# Shaping a minibinder against a Vibrionaceae tail assembly protein

The target, a tail assembly protein G domain-containing protein from Vibrionaceae (possibly one domain of it): MSYLKTKTLTIGDQSFTLSEFTALDRLRDLQYATQYPTLEKPASDASDAEKLEYGIKMETLTLDQVSHSIALSLAHTCQQIEDGSVDALQAMVKEQWPNRSVNEAYEALKALNMPAQVEPSDDKSDESSEAMTLEK

The starting design, an 87-residue minibinder: NSGVIDVSLLERLAREDPEELLNEAVEFIRAGNIAGLTVALVIYDDVASVEEMKEFLRRVTRKARKYLTHNKSMVINVFTEILRQKQ

Structure prediction before any mutation:
Amino acid sequence: MSYLKTKTLTIGDQSFTLSEFTALDRLRDLQYATQYPTLEKPASDASDAEKLEYGIKMETLTLDQVSHSIALSLAHTCQQIEDGSVDALQAMVKEQWPNRSVNEAYEALKALNMPAQVEPSDDKSDESSEAMTLEK
Amino acid sequence: NSGVIDVSLLERLAREDPEELLNEAVEFIRAGNIAGLTVALVIYDDVASVEEMKEFLRRVTRKARKYLTHNKSMVINVFTEILRQKQ
Repeated sequence: MSYLKTKTLTIGDQSFTLSEFTALDRLRDLQYATQYPTLEKPASDASDAEKLEYGIKMETLTLDQVSHSIALSLAHTCQQIEDGSVDALQAMVKEQWPNRSVNEAYEALKALNMPAQVEPSDDKSDESSEAMTLEK
Repeated sequence: NSGVIDVSLLERLAREDPEELLNEAVEFIRAGNIAGLTVALVIYDDVASVEEMKEFLRRVTRKARKYLTHNKSMVINVFTEILRQKQ
């Protein structure tokens, strides 16, 4: 009997089931984030190559973080691969899932981790942040 | 503009046609191109005040609304990071 809420997604011709985080998953996900320093944006006079490298680094760190979160969730349910470790699942997500599926899965995971309550509704909300807090 | 990031074009648009830069940012969001979105915002940040950047991000969000259902968290993370670093 599972204590965790789940959601099943279809990616390609396979089904994958996400679960909400356990209390320990949440802490492991936070610890994983400590490995990544804050990126400093390039100076105004930085070259085109330096600006491009910053963008690539931002996306790379985002993918690493997001895929790890997805892997922690999948580890409770996934039996489609022999090695069900978090590392192997993260590699599968990073190497085999199209960007749209990674994004969809991450949004679904954040929804699973949200408390059952009325969503914030703030017409003045700027683009920062309130959806980003306690789900990690 | 799906997977291609033309930095020289984005630099020119930021100076000469900010409306078209906004359209490029929306297209990066549609495509899930977080790297391209980040580059576009860094470039606009160089020429915009804090208030102009906030307005730009609001307009991008409004125009990209139908695409954001699939990548909202990643897009908001980029917006937050760029604003955090802006003076």

The site runs along the target helix spanning Asp48 to Val66, flanked by the loop around Lys41 and the helix carrying Asn103, Tyr106 and Glu107. The binder meets it mainly with helices 1, 3 and 5. Every structure and binding outcome here is computed; nothing was measured.

Each variant is made from, and compared with, the working design, the best so far. Swaps always name binder residues.

## Helices 1 and 3 along the central target helix

The first variant is A35E + I43M. Ala35 rests against target Gly55, Ile56 and Glu59, while Ile43 grazes target Lys51. The predicted loss is large, and the model cannot place the binder reliably. A glutamate at 35 would probably crowd the helix and repel Glu59, though the methionine may contribute.

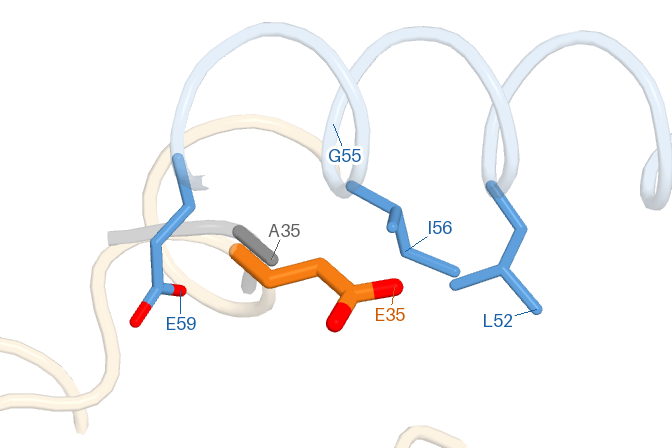
A35E laid onto the earlier pose near target Gly55, Ile56 and Glu59, with the old side chain gray, the new one orange and target residues blue. Throughout, dashed lines are the polar contacts of just the one model drawn; a bond that most other predictions lack is treated as absent in the text.

In E11Y + I34V, the outgoing Glu11 forms a salt bridge with target Lys51 but lies near the like-charged Asp48, and Ile34 packs against target Glu59. The variant is inferior by the score. Tyr11 hydrogen-bonds to Lys51, Val34 keeps the Glu59 contacts, and binder Ala35 loses target Ile56. The missing salt bridge or the smaller valine could be responsible.

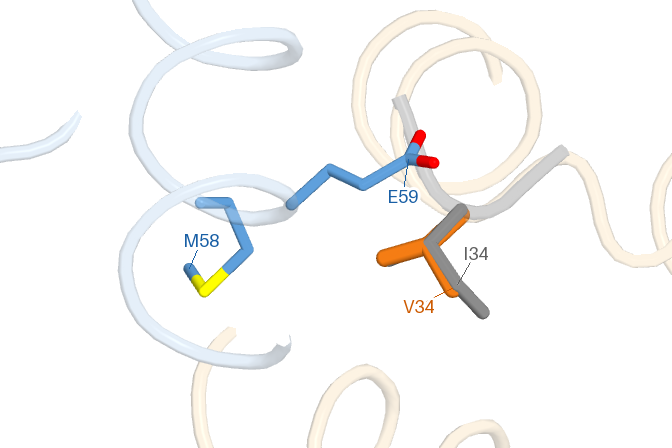
I34V beside target Met58 and Glu59.

I34K + V39E replaces the same isoleucine and a valine that skims target Lys51, Leu52 and Gly55. By the model, this variant is far less likely to bind, and its pose is uncertain. Burying either charge against the helix could be costly.

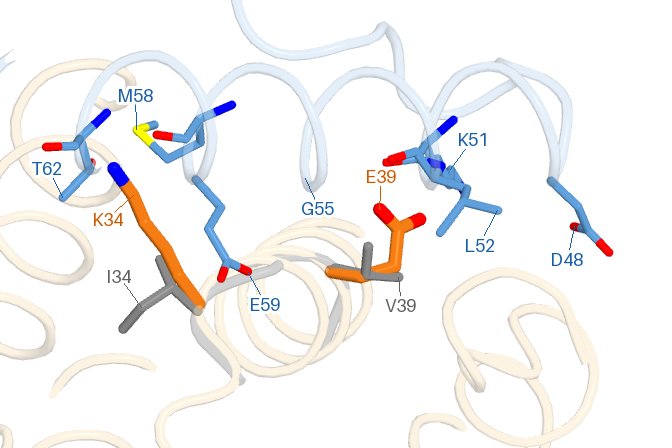
I34K + V39E laid onto the earlier pose near target Lys51, Leu52, Gly55 and Glu59.

V7Q + F79K changes Val7, which touches target Asp48, and Phe79, which has no steady partner on the target. A large predicted loss follows, with no dependable pose. Glutamine may fit poorly, or losing the phenylalanine may unsettle the binder's own fold.

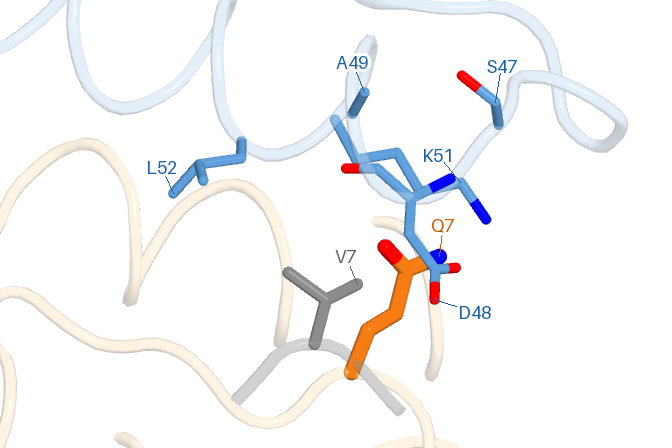
V7Q laid onto the earlier pose near target Asp48, Lys51 and Leu52.

## Around target Lys41 and Met58

E81H alters a helix 5 residue lying against target Met58. The score is essentially unchanged, so Glu81 stays. Histidine adds contact with target Leu39 and a hydrogen bond to Tyr54, but binder Gln85 loses its own bond to that tyrosine, so the changes may cancel.

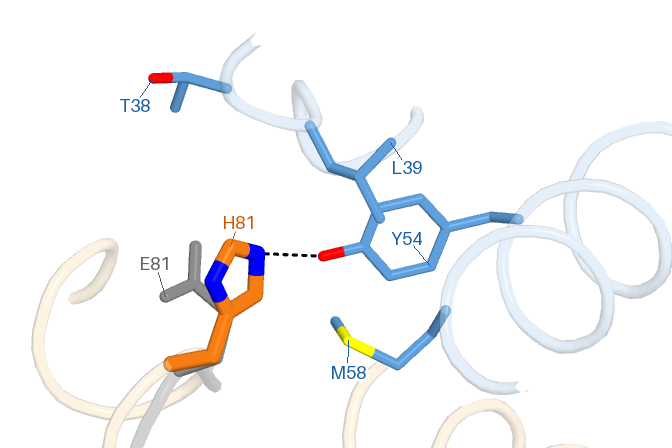
E81H with target Leu39, Tyr54 and Met58.

D45A + L83V replaces Asp45, which pairs with target Lys41, and Leu83, which makes no lasting target contact. The model finds this variant less likely to bind. Neither new residue engages the target, and binder Asp46 takes over the salt bridge. Binder Gly32 also loses its backbone bond to target Asn99, suggesting a small shift that cannot be assigned to either swap.

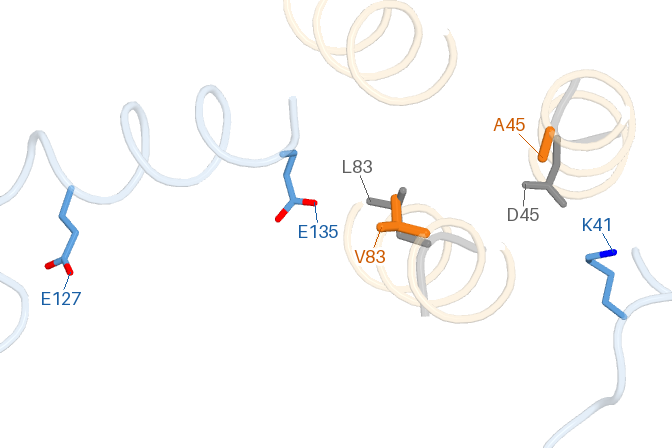
D45A + L83V with target Lys41, Glu127 and Glu135.

## The two ends of the central helix

I34L changes only the branching of the side chain against target Glu59. This is a predicted gain, and the variant becomes the working design. Leu34 keeps the packing and backbone hydrogen bond to Glu59 and also reaches target Thr62. Branching farther from the backbone probably lets it cover more of the helix.

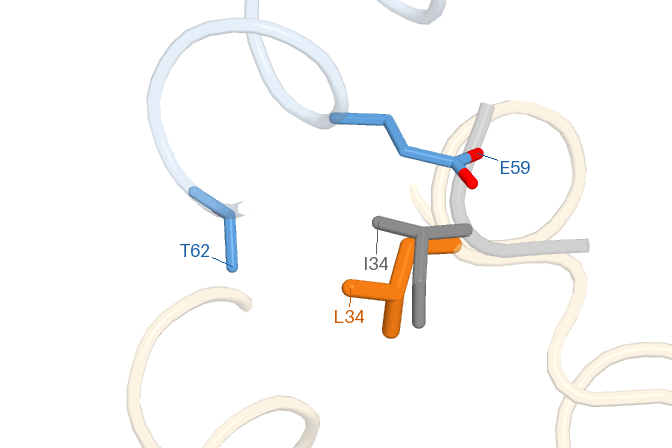
I34L beside target Glu59 and Thr62.

E11D shortens the acid between target Asp48 and Lys51. The score holds level, and the swap is not kept. Asp11 retains the Lys51 salt bridge without the close approach to Asp48, a relief that seems to matter little alone.

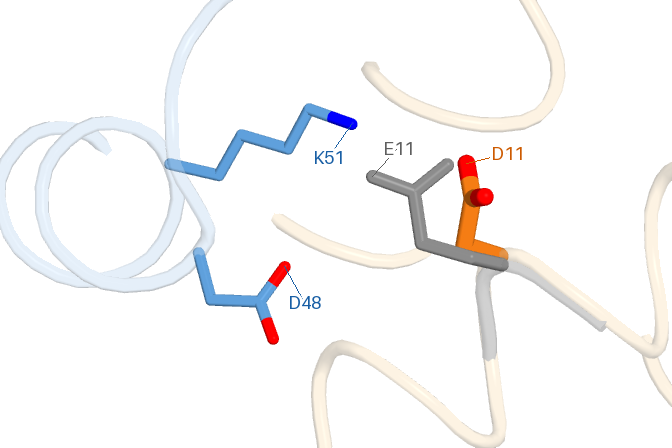
E11D with target Asp48 and Lys51.

## Helix 3 and its neighbours

T38Y + T69N exchanges Thr38, seated against target Tyr54, Gly55 and Met58, and Thr69, which only brushes target Glu107. The variant is far inferior by the score and has no settled pose. Tyrosine is probably too large for the space over Gly55, although its effect is not isolated.

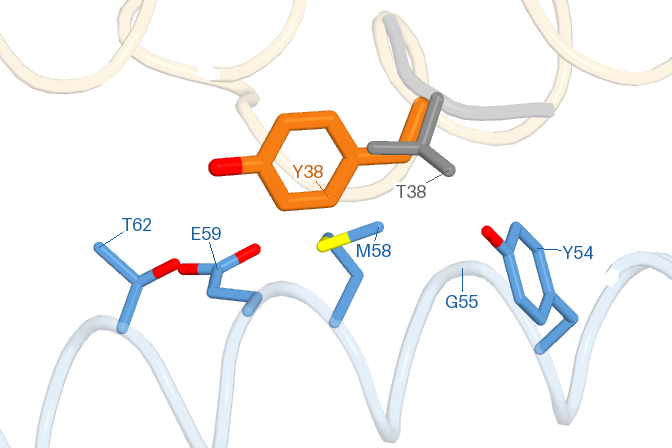
T38Y laid onto the earlier pose near target Tyr54, Gly55 and Met58.

E11K + V42S reverses the charge between target Asp48 and Lys51 and replaces a valine touching target Pro42 and Tyr54. The model rates this variant more likely to bind, and both swaps enter the working design. Lys11 forms a salt bridge with Asp48, Ser42 fits against target Lys41 and Tyr54, and binder Asp46 gains a salt bridge to Lys41, while binder Ser8 gives up its bond to Asp48. Better charge pairing and a closer fit to the loop are both plausible causes.

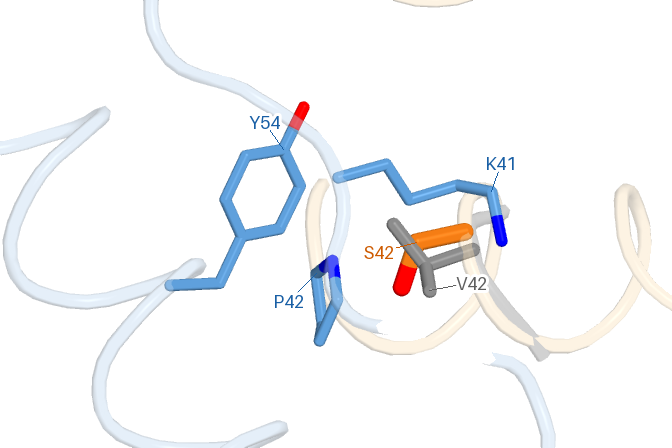
V42S with target Lys41, Pro42 and Tyr54.

## The binder's amino terminus

S2G affects a loop residue with no steady target contact. The score barely moves, and Ser2 remains. Glycine likewise finds no partner, consistent with a position outside the interface.

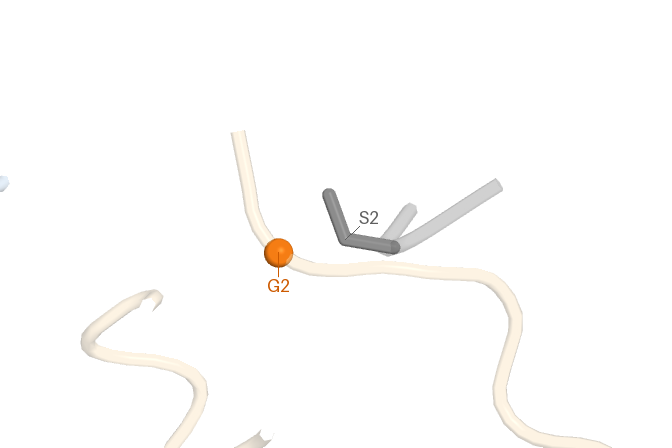
S2G, with no target residue close enough to be drawn.

I5Y + V7A changes Ile5, on target Leu52, and Val7, which now touches target Asp48, Lys51 and Leu52. The predicted loss is large. Tyr5 still meets Leu52, but Ala7 reaches only Asp48. Thinner packing at 7 or extra bulk at 5 may outweigh the few contacts gained nearby.

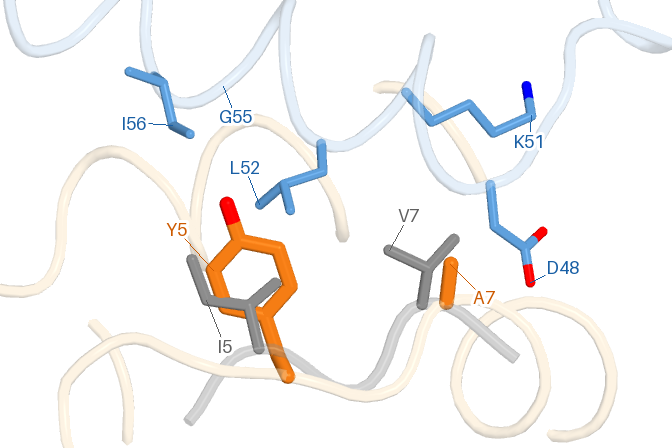
I5Y + V7A with target Asp48, Lys51 and Leu52.

## The ends of helix 5

Q85F replaces a glutamine that hydrogen-bonds to target Tyr54 and the backbone of Leu39 and Lys41. By the model, binding becomes less likely. Phe85 merely leans on Lys41. Since the ring cannot make those hydrogen bonds, their loss is the probable cause.

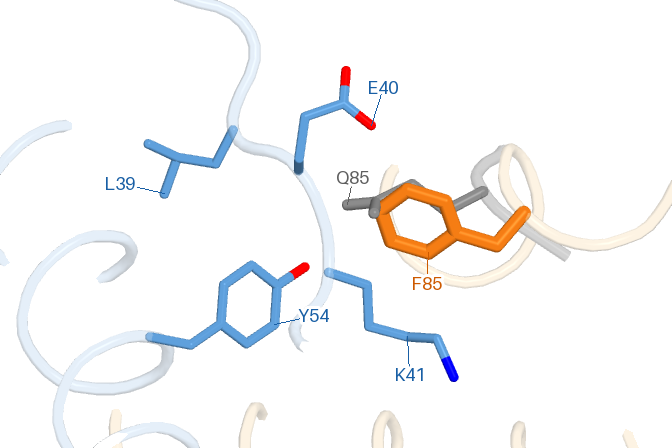
Q85F with target Leu39, Lys41 and Tyr54.

In N71F + S73P, the outgoing Asn71 touches target Asn103, while Ser73 contacts target Tyr106 and bonds to Glu107 through both backbone and side chain. The result is a predicted loss. Phe71 keeps Asn103, and Pro73 packs against target Tyr106, Lys110 and Leu134, but the Glu107 bonds from binder positions 72 and 73 disappear. Proline has neither an amide hydrogen nor a hydroxyl to donate, making it the likelier cause.

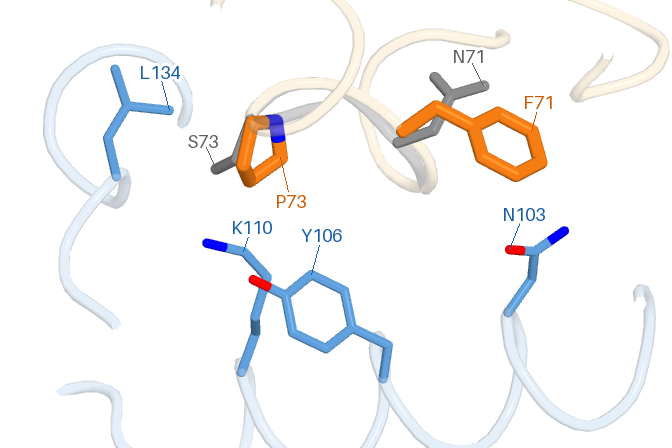
N71F + S73P near target Asn103, Tyr106 and Lys110, with the old binder laid onto the new pose.

## The middle of helix 3

V39F + R65K changes the valine skimming target Lys51, Leu52 and Gly55, and an arginine without steady target contact. By the score, the variant is greatly inferior. Phe39 presses on Lys51 and Leu52, binder Val7 loses Lys51, and Lys65 finds no partner. The ring may crowd the interface, but the contacts do not explain so large a drop.

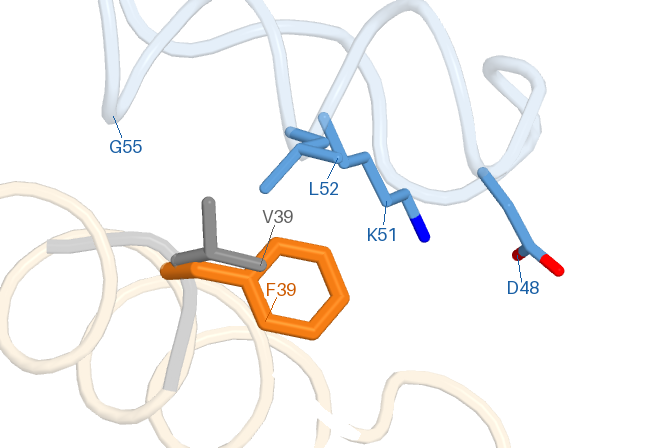
V39F with target Lys51, Leu52 and Gly55.

S42K replaces the serine tucked against target Lys41 and Tyr54. The model finds it much less likely to bind and gives no trustworthy pose. Valine and serine both fit here, so lysine is probably too long, or repelled by Lys41.

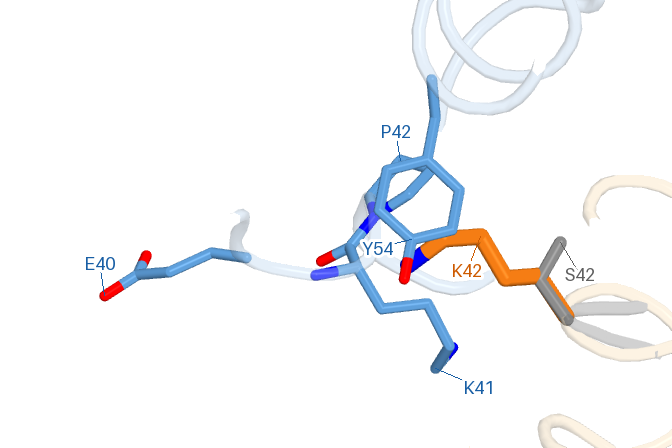
S42K laid onto the earlier pose near target Lys41, Pro42 and Tyr54.

## Target Lys41 and the patch around Tyr106

D45S + M74V replaces the aspartate paired with target Lys41 and a methionine spanning target Thr62, Val66, Val102, Asn103 and Tyr106. This variant is superior by the score and becomes the working design. Ser45 only grazes Lys41, Val74 keeps just Thr62 and Tyr106, and binder Ile82 gains target Tyr54. A compact valine may let helix 5 seat better, while binder Asp46 still pairs with Lys41, but neither swap is tested alone.

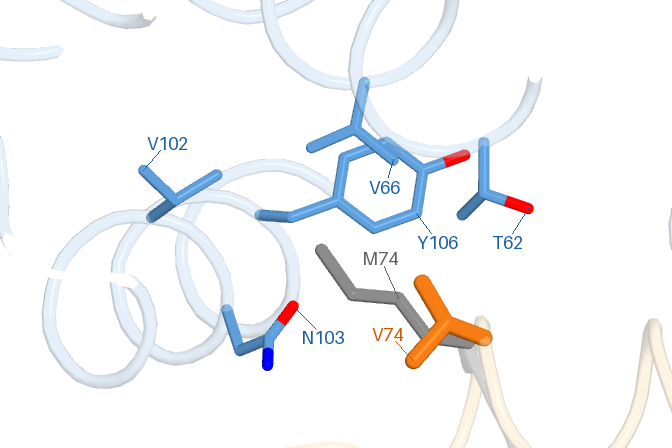
M74V with target Thr62, Val66, Asn103 and Tyr106.

V74T + F79D changes that valine, on target Thr62 and Tyr106, and Phe79, now just brushing target Ala131. A large predicted loss results, and the binder cannot be placed with confidence. Both swaps make nonpolar positions polar. Phe79 has now given way to a charge in two heavily penalized variants, hinting at a structural role.

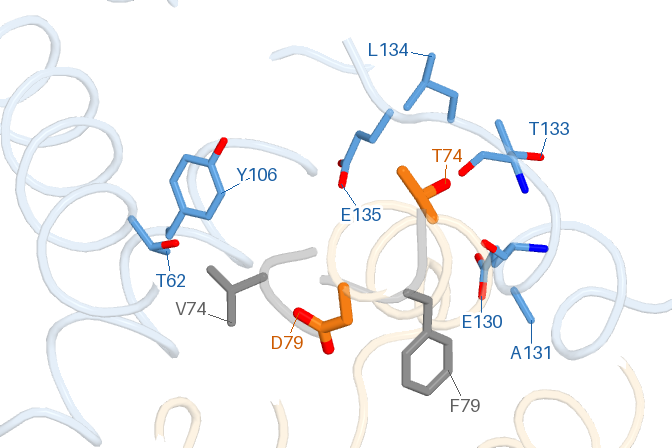
V74T + F79D laid onto the earlier pose near target Thr62, Tyr106 and Ala131.

## What the target asks of a binder

The best design carries E11K + I34L + V42S + D45S + M74V: NSGVIDVSLLKRLAREDPEELLNEAVEFIRAGNLAGLTVALSIYSDVASVEEMKEFLRRVTRKARKYLTHNKSVVINVFTEILRQKQ

By the model, it is far more likely to bind than the start, and its predicted interface is confident.

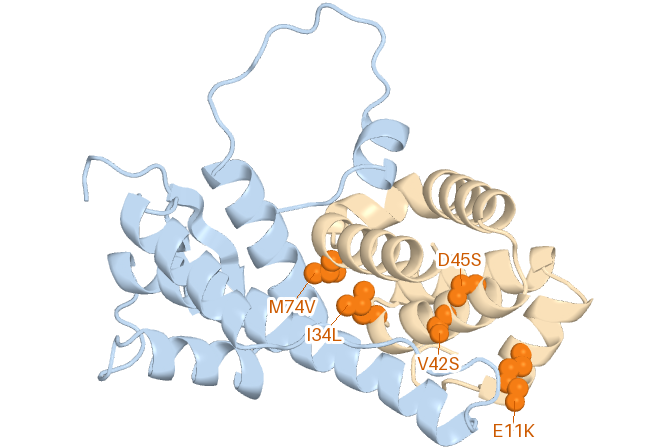
The final complex, with the target pale blue, the binder pale orange and the side chains that differ from the start as orange spheres.

The predictions favor a close fit between binder helix 3 and the target's central helix. That means leucine at 34, reaching target Glu59 and Thr62, and small side chains at 35, 38, 39 and 42. Nonpolar Ile5 and Val7 on the binder cover target Leu52, and Val74 sits against target Thr62 and Tyr106.

At the edges, the predictions favor matched polar groups. Binder Lys11 pairs with target Asp48, and binder Asp46 with target Lys41 and Lys51. Binder Ser73 and the backbone of Lys72 hold target Glu107, while binder Gln85 bonds to target Tyr54 and the loop backbone. Binder positions 2 and 81 tolerate the swaps tried, and 45 need not be acidic.

The predictions disfavor bulk or charge at the small helix 3 positions, a charge in place of Phe79, and trading the hydrogen bonds at 73 or 85 for nonpolar contact. Of these warnings, only those at 42 and 85 rest on single swaps; the others are inferred from pairs.